The site on this bacterial methyltransferase posed a problem of mixed chemistry. Basic and acidic side chains lay among aromatic rings and small nonpolar surfaces, spread over strands, loops and helices. A binder had to cover the nonpolar parts while offering partners to the polar groups it shielded from water.

The target sequence was: MTKAEIILWSKLKGKQLNGLKFRRQYGINNYVVDFYCPELRLAIEVDGDVHSYNSRINYDKQRQRDIEALGIKVLRYTNNDVIKNLEGVLNDIITTTSHSPPSQGGDKRKGK

The starting design, a 77-residue minibinder, was: QNFDGMSVSEIVRFFQKLQRSYGVAALAKDPRYKRVLRALREYSDVDDDEEEENPPRFEKIERRLRRAMARLAKALQ

In silico complex, binder last:
Amino acid sequence: MTKAEIILWSKLKGKQLNGLKFRRQYGINNYVVDFYCPELRLAIEVDGDVHSYNSRINYDKQRQRDIEALGIKVLRYTNNDVIKNLEGVLNDIITTTSHSPPSQGGDKRKGK
Amino acid sequence: QNFDGMSVSEIVRFFQKLQRSYGVAALAKDPRYKRVLRALREYSDVDDDEEEENPPRFEKIERRLRRAMARLAKALQ
Repeated sequence: MTKAEIILWSKLKGKQLNGLKFRRQYGINNYVVDFYCPELRLAIEVDGDVHSYNSRINYDKQRQRDIEALGIKVLRYTNNDVIKNLEGVLNDIITTTSHSPPSQGGDKRKGK
Repeated sequence: QNFDGMSVSEIVRFFQKLQRSYGVAALAKDPRYKRVLRALREYSDVDDDEEEENPPRFEKIERRLRRAMARLAKALQ
């Protein structure tokens, strides 16, 4: 694992982040994501890719669409985000999961 | 291509480069591609508790991944 991936994993492993289980280098169909939380259907990518061409940009868009078509949300962070702002990354992950306790009564947010 | 010194993350990035270059549909026809996916599944399925308790098993899984990736890369030369 890269330094950034080691640092982030140290905070995700062992259900440390809100009791959520994360997996590393997780396969989603033919794609591999850096971290994955099955309970939230959340993929996390620590991006070190600095060399993109138009054809590679289209591949990355199709990959993102294919993953999101499975109902999986993708969050993307740079190596510097993780190394220099780990708390911000962790807070963003928590906030994106929308873990606000539901009020009593049905949840009608489906389909929006 | 030599994978012996590569981390799993670096191997995965190389694997993703192959997917971009050749296309997933073409690669998926090769049984070596399926072996790489299977090796990655084994890696991702290792619990973090098991990693701490059984480092030699984790290292063995990493070696299998490196070998599977090397075979795929050689076949694509």

All structures and binding effects described here came from computation, not experiment. In each round, a script made one or two swaps in the parent, the best design so far.

## Round 1: S9D

With S9D on the binder, predicted affinity roughly matched the parent's, and the swap was not kept. Binder Ser9 had touched target Met1 and hydrogen-bonded to target Glu5. Aspartate instead bonded to the Met1 backbone and paired with target Arg24, which lost its salt bridge to binder Glu51. The gains and losses probably cancelled.

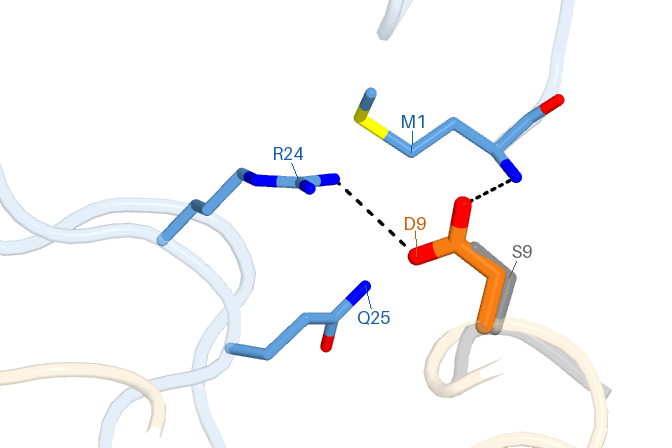
S9D near target Met1, Arg24 and Gln25, with the old binder laid onto the new pose (old side chain gray, new orange, target residues blue). Each close-up shows one of several predicted models, with close polar atoms joined by dashes; the discussion ignores those that don't recur across predictions.

## Round 2: Q16K

For the Q16K variant, the predicted strength of binding grew, and it became the parent. Binder Gln16 had hydrogen-bonded to the backbone of target Val32. Lysine lay against that valine and formed a salt bridge with target Asp34, the likely source of the gain. Elsewhere, binder Ser9 and Arg41 gained bonds to the target backbone at Met1 and Gly27, while binder Val12 lost touch with Val32.

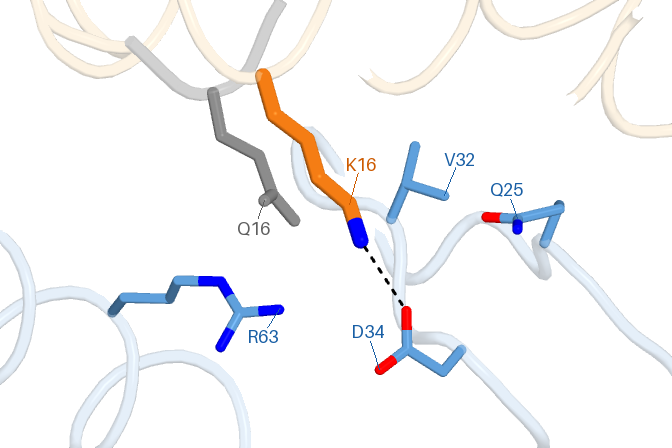
Q16K beside target Gln25, Val32, Asp34 and Arg63.

## Round 3: Q19Y and Y33S

What Q19Y and Y33S produced was essentially unaltered predicted binding, so the parent stayed. Binder Gln19 and Tyr33 had both bonded to the backbone of target Asn30. The new tyrosine bonded to Asn30 and rested against it and target Tyr59, perhaps compensating for the small serine, which made no lasting contact.

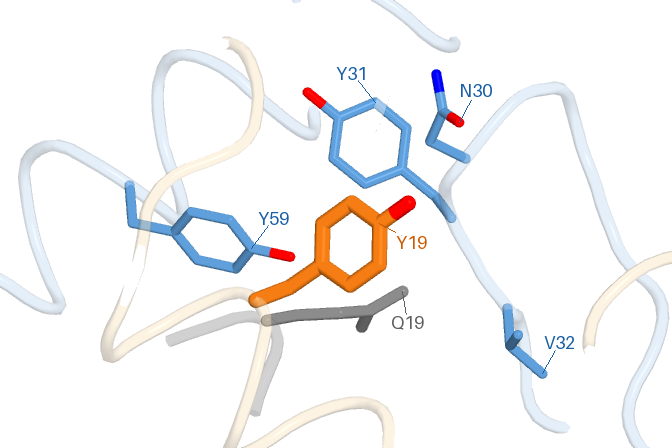
Q19Y beside target Asn30, Tyr31, Val32 and Tyr59.

## Round 4: S44R

Variant S44R was predicted to be strongly affinity-lowering and was discarded. Binder Ser44 had sat against target Tyr26, whereas the variant could not be placed reliably. A long cation may have fitted poorly in this space, close to target Arg23 and Arg24.

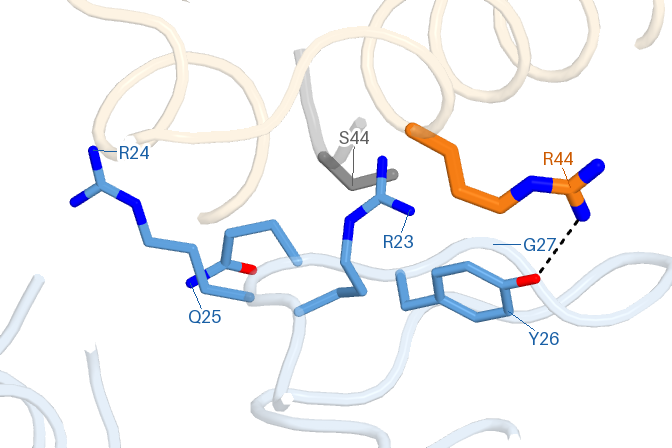
S44R with target Arg23, Arg24, Gln25, Tyr26 and Gly27.

## Round 5: S9D

Repeated on the Lys16 parent, S9D moved predicted binding in neither direction and was again left behind. Binder residue 9 exchanged its contacts with target Met1 for a salt bridge to target Arg24, apparently an even trade.

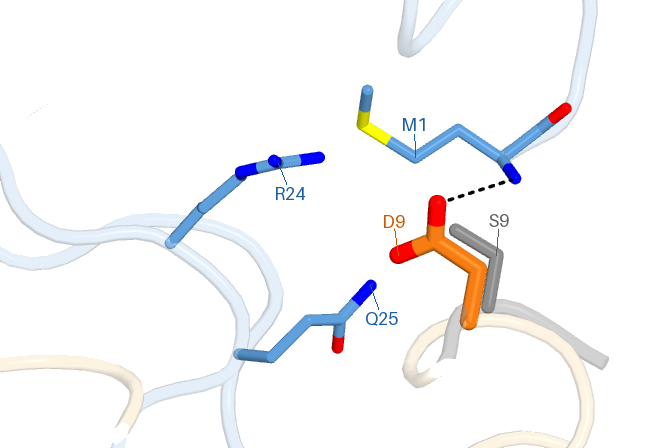
S9D beside target Met1, Arg24 and Gln25.

## Round 6: R20K and D48R

With R20K and D48R on the binder, predicted affinity fell far below the parent's, and both were dropped. Binder Arg20 had touched target Tyr59, and binder Asp48 had lain against target Trp9 and Lys13. No dependable complex emerged for the variant. Reversing a charge beside a lysine seemed the likelier cause, although neither swap was tested alone.

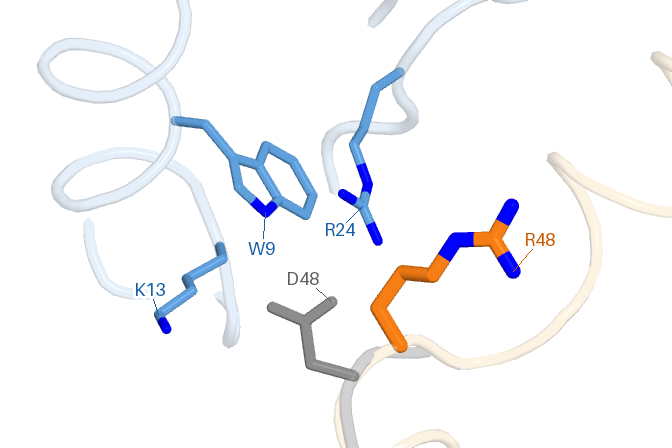
D48R near target Trp9, Lys13 and Arg24, with the variant laid onto the earlier design's pose.

## Round 7: R41F

For the R41F variant, the modelled strength of binding shrank, and the parent stood. Binder Arg41 had leaned on target Tyr26 and bonded to the backbone of target Gly27. The variant's placement was uncertain, but a rigid, nonpolar ring may have been a poor neighbor for that polar backbone.

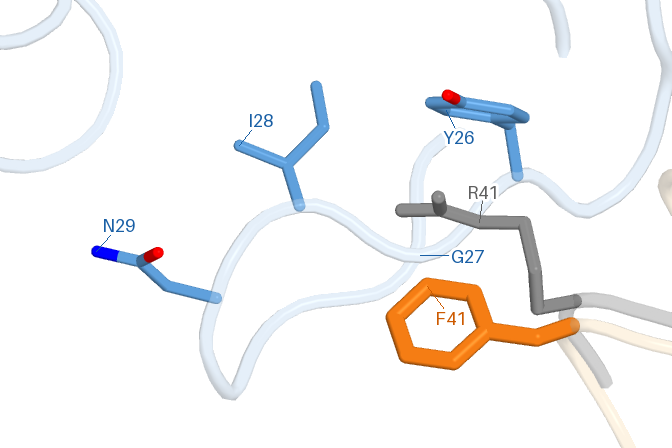
R41F with target Tyr26, Gly27, Ile28 and Asn29.

## Round 8: K16F and R41F

Together, K16F and R41F produced much weaker predicted binding and were rejected. The variant had no trustworthy docked arrangement. Since the loss exceeded that from R41F alone, removing the salt bridge between binder Lys16 and target Asp34 probably added to the damage.

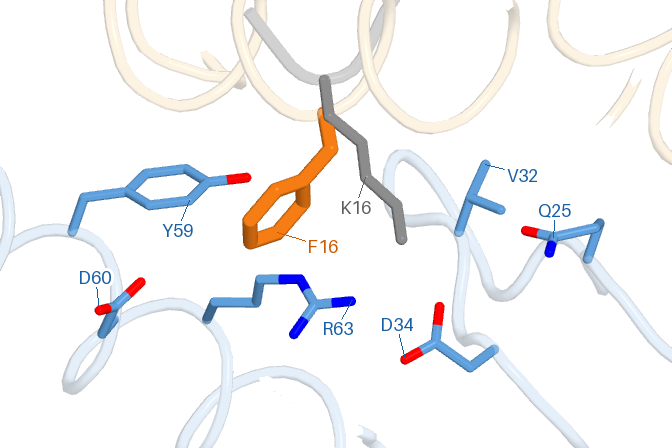
K16F with target Gln25, Val32, Asp34, Tyr59, Asp60 and Arg63.

## Round 9: R20F and V24M

The variant carrying R20F and V24M was computed to be affinity-preserving and was not adopted. Binder Arg20 had stood near the like charge of target Arg56; phenylalanine packed against that residue and kept contact with target Tyr59. At binder position 24, methionine retained valine's contacts with target Asn30 and Tyr31 but lost Tyr59, possibly offsetting any relief from repulsion.

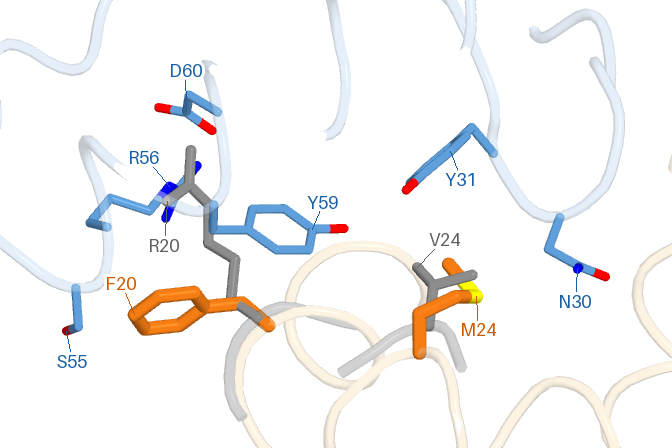
R20F and V24M with target Asn30, Tyr31, Ser55, Arg56, Tyr59 and Asp60.

## Round 10: R41K

R41K gave predicted binding no clear push either way, and arginine remained. Lysine gave up binder Arg41's contacts with target Tyr26 and Gly27, while binder Ser9, Val12 and Lys16 gained contacts with target Glu5, Val32 and Glu45, respectively. Arginine's own contacts thus seemed dispensable, suggesting that phenylalanine had suffered from its shape or lack of charge.

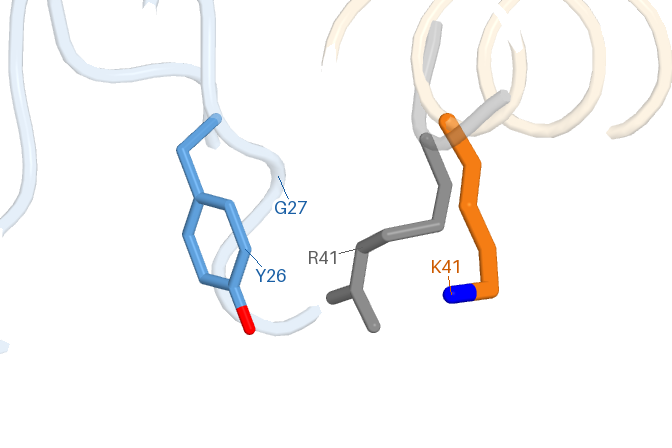
R41K beside target Tyr26 and Gly27.

## Round 11: K74A

With K74A on the binder, computed affinity stayed level with the parent's, and the swap was set aside. Neither lysine nor alanine at this position in the fourth helix engaged the target steadily.

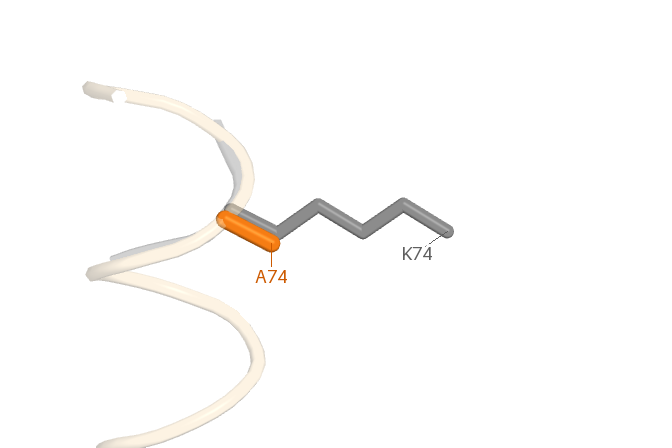
K74A, with no target residue close enough to be drawn.

## Round 12: V24W

For the V24W variant, the expected strength of binding shrank, so valine was retained. Binder Val24, in the second helix, had touched target Asn30, Tyr31 and Tyr59. Tryptophan added a hydrogen bond to Tyr31 but lost Tyr59, and binder Arg41 lost its bond to target Gly27. The bulky ring may have nudged the interface out of register.

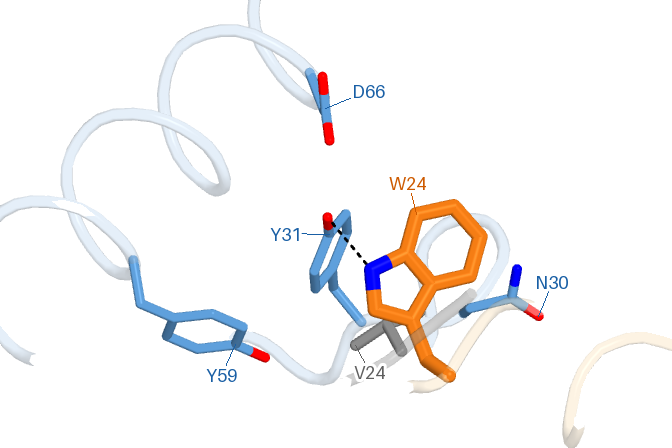
V24W with target Asn30, Tyr31, Tyr59 and Asp66.

## Round 13: R20K and V24W

What R20K and V24W produced was weaker predicted binding, and neither was kept. Binder Arg20 and Val24 had both touched target Tyr59, but the variant's contacts could not be assigned with confidence. Lysine evidently did not rescue the tryptophan.

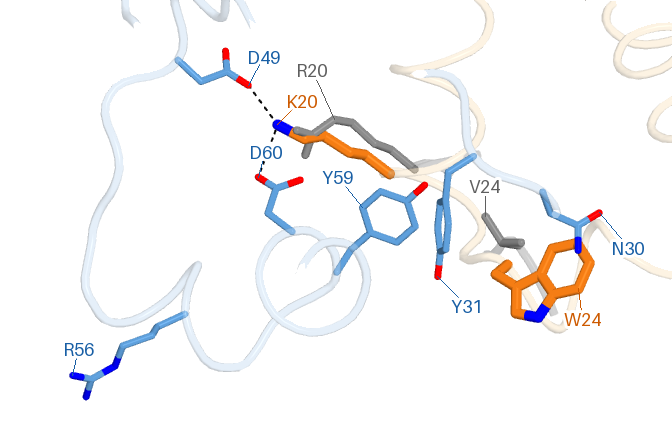
V24W and R20K with target Asn30, Tyr31, Asp49, Arg56, Tyr59 and Asp60.

## Round 14: L37M

Variant L37M was predicted to be affinity-enhancing and became the parent. Binder Leu37, in the third helix, had contacted target Asn30. Methionine also reached target Val32, and binder Ala28 settled against Asn30. The longer, flexible chain plausibly buried nonpolar surface that branched leucine had missed.

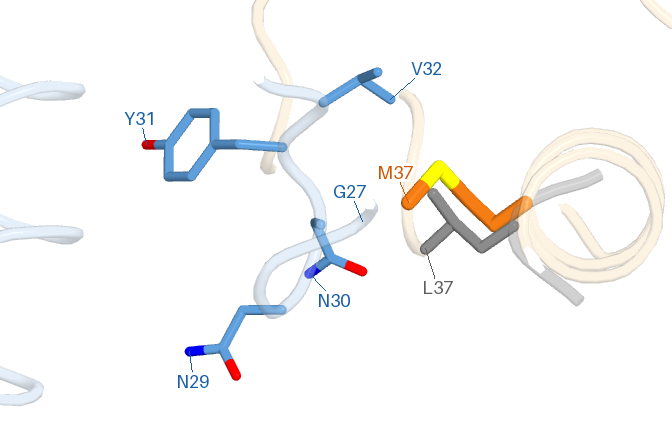
L37M with target Gly27, Asn29, Asn30, Tyr31 and Val32.

## Round 15: I11V and V46M

For I11V with V46M, the direction of predicted binding was upward, and both were carried forward. Binder residue 11 had no stable target contact before or after, and binder Met46, replacing a valine that had none, only grazed target Lys21. The benefit may have been indirect: binder Lys16 and Ser44 gained bonds to the target backbone at Val32 and Arg24, although binder Asp47 lost its salt bridge to Lys21.

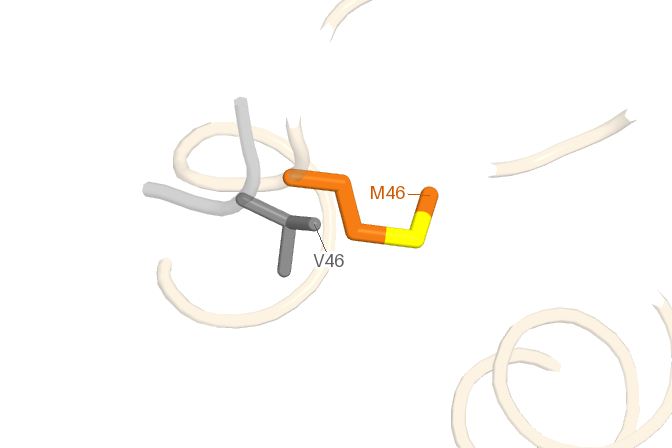
V46M, with no target residue near enough to be shown.

## Round 16: M37R and D48S

With M37R and D48S on the binder, predicted affinity decreased sharply, and the parent was retained. At binder position 37, arginine bonded to the backbone of target Asn29 but abandoned target Val32. At position 48, serine kept only target Trp9, losing aspartate's contacts with target Lys13 and Gly14 and its salt bridge to target Lys21. Either swap could have been responsible, and new salt bridges from binder Asp47 and Glu52 did not compensate.

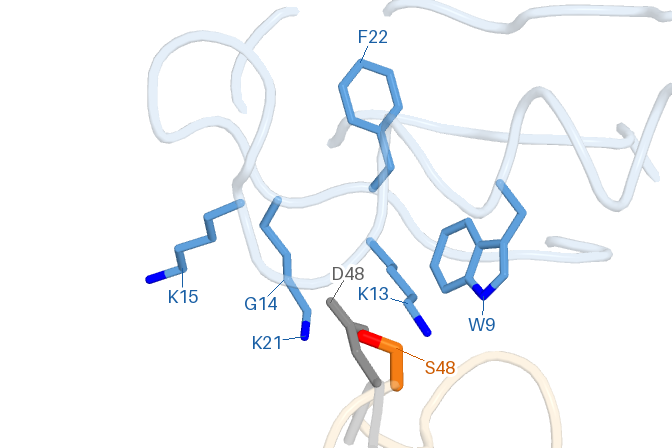
D48S with target Trp9, Lys13, Gly14, Lys15, Lys21 and Phe22.

## Round 17: K34Q

For the K34Q variant, the modelled strength of binding persisted, leaving the parent in place. Glutamine hydrogen-bonded to target Asn30, whereas binder Lys34 had lacked a steady partner. The new bond may merely have replaced one to water.

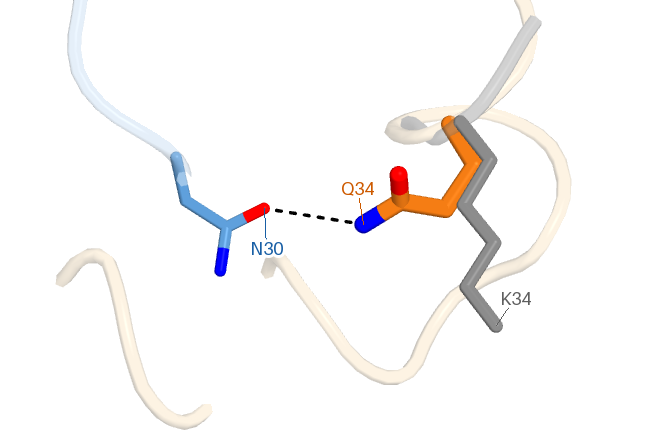
K34Q beside target Asn30.

## Round 18: M46I

M46I produced weaker predicted binding and was not kept. Isoleucine lost binder Met46's faint touch on target Lys21, which hardly explained the result. Because isoleucine and the original valine both branch near the backbone, the loop may have preferred an unbranched residue.

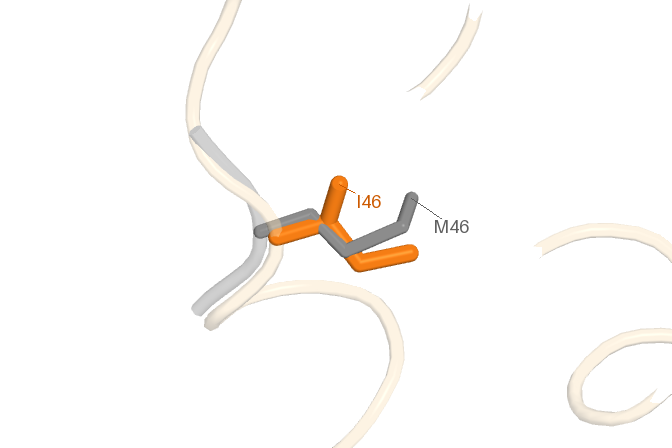
M46I, with no target residue within drawing distance.

## Round 19: Y33F and D45F

The variant combining Y33F and D45F was computed to be affinity-enhancing, and both swaps were kept. Binder Phe33 still rested on target Asn30, without tyrosine's bond to its backbone. Binder Phe45 traded aspartate's salt bridge with target Arg23 for packing against Arg23 and target Tyr26, which binder Ser44 no longer touched. A ring suits such flat side chains and may have supplied the gain, but the swaps were not separated.

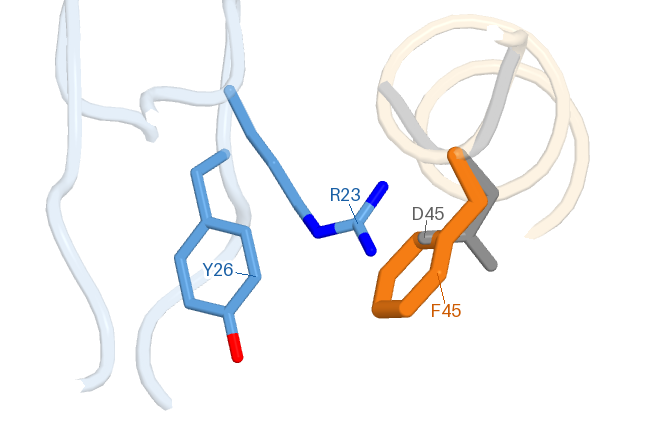
D45F beside target Arg23 and Tyr26.

## The resulting interface

The best design carried I11V, Q16K, Y33F, L37M, D45F and V46M. Its interface was modelled with confidence, and it was predicted to bind far better than the start.

Its sequence was: QNFDGMSVSEVVRFFKKLQRSYGVAALAKDPRFKRVMRALREYSFMDDDEEEENPPRFEKIERRLRRAMARLAKALQ

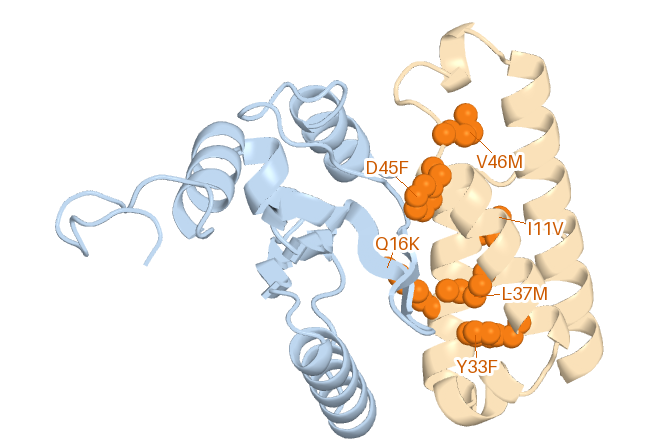
The whole final complex, with the target pale blue, the binder pale orange and side chains that differ from the start as orange spheres.

The predictions favored a binder that covered target Asn30 and Val32 while pairing with nearby charges. The clearest preferences were lysine at binder position 16, reaching target Asp34 and Glu45, and flexible, nonpolar methionine at 37. Binder Val12, Phe15, Gln19, Val24, Ala28 and Phe33 completed this patch. On evidence from paired swaps, the predictions also favored an aromatic ring at binder position 45, against target Arg23 and Tyr26, and aspartate at 48, facing target Lys21. Methionine was preferred at binder position 46, despite scant contact.

The changes to avoid in the binder were arginine in place of the small Ser44, tryptophan at 24, phenylalanine at 16 or 41, isoleucine at 46 and, less certainly, arginine at 37 or loss of the acid at 48. A new polar contact did not by itself ensure tighter predicted binding, as binder positions 9 and 34 showed.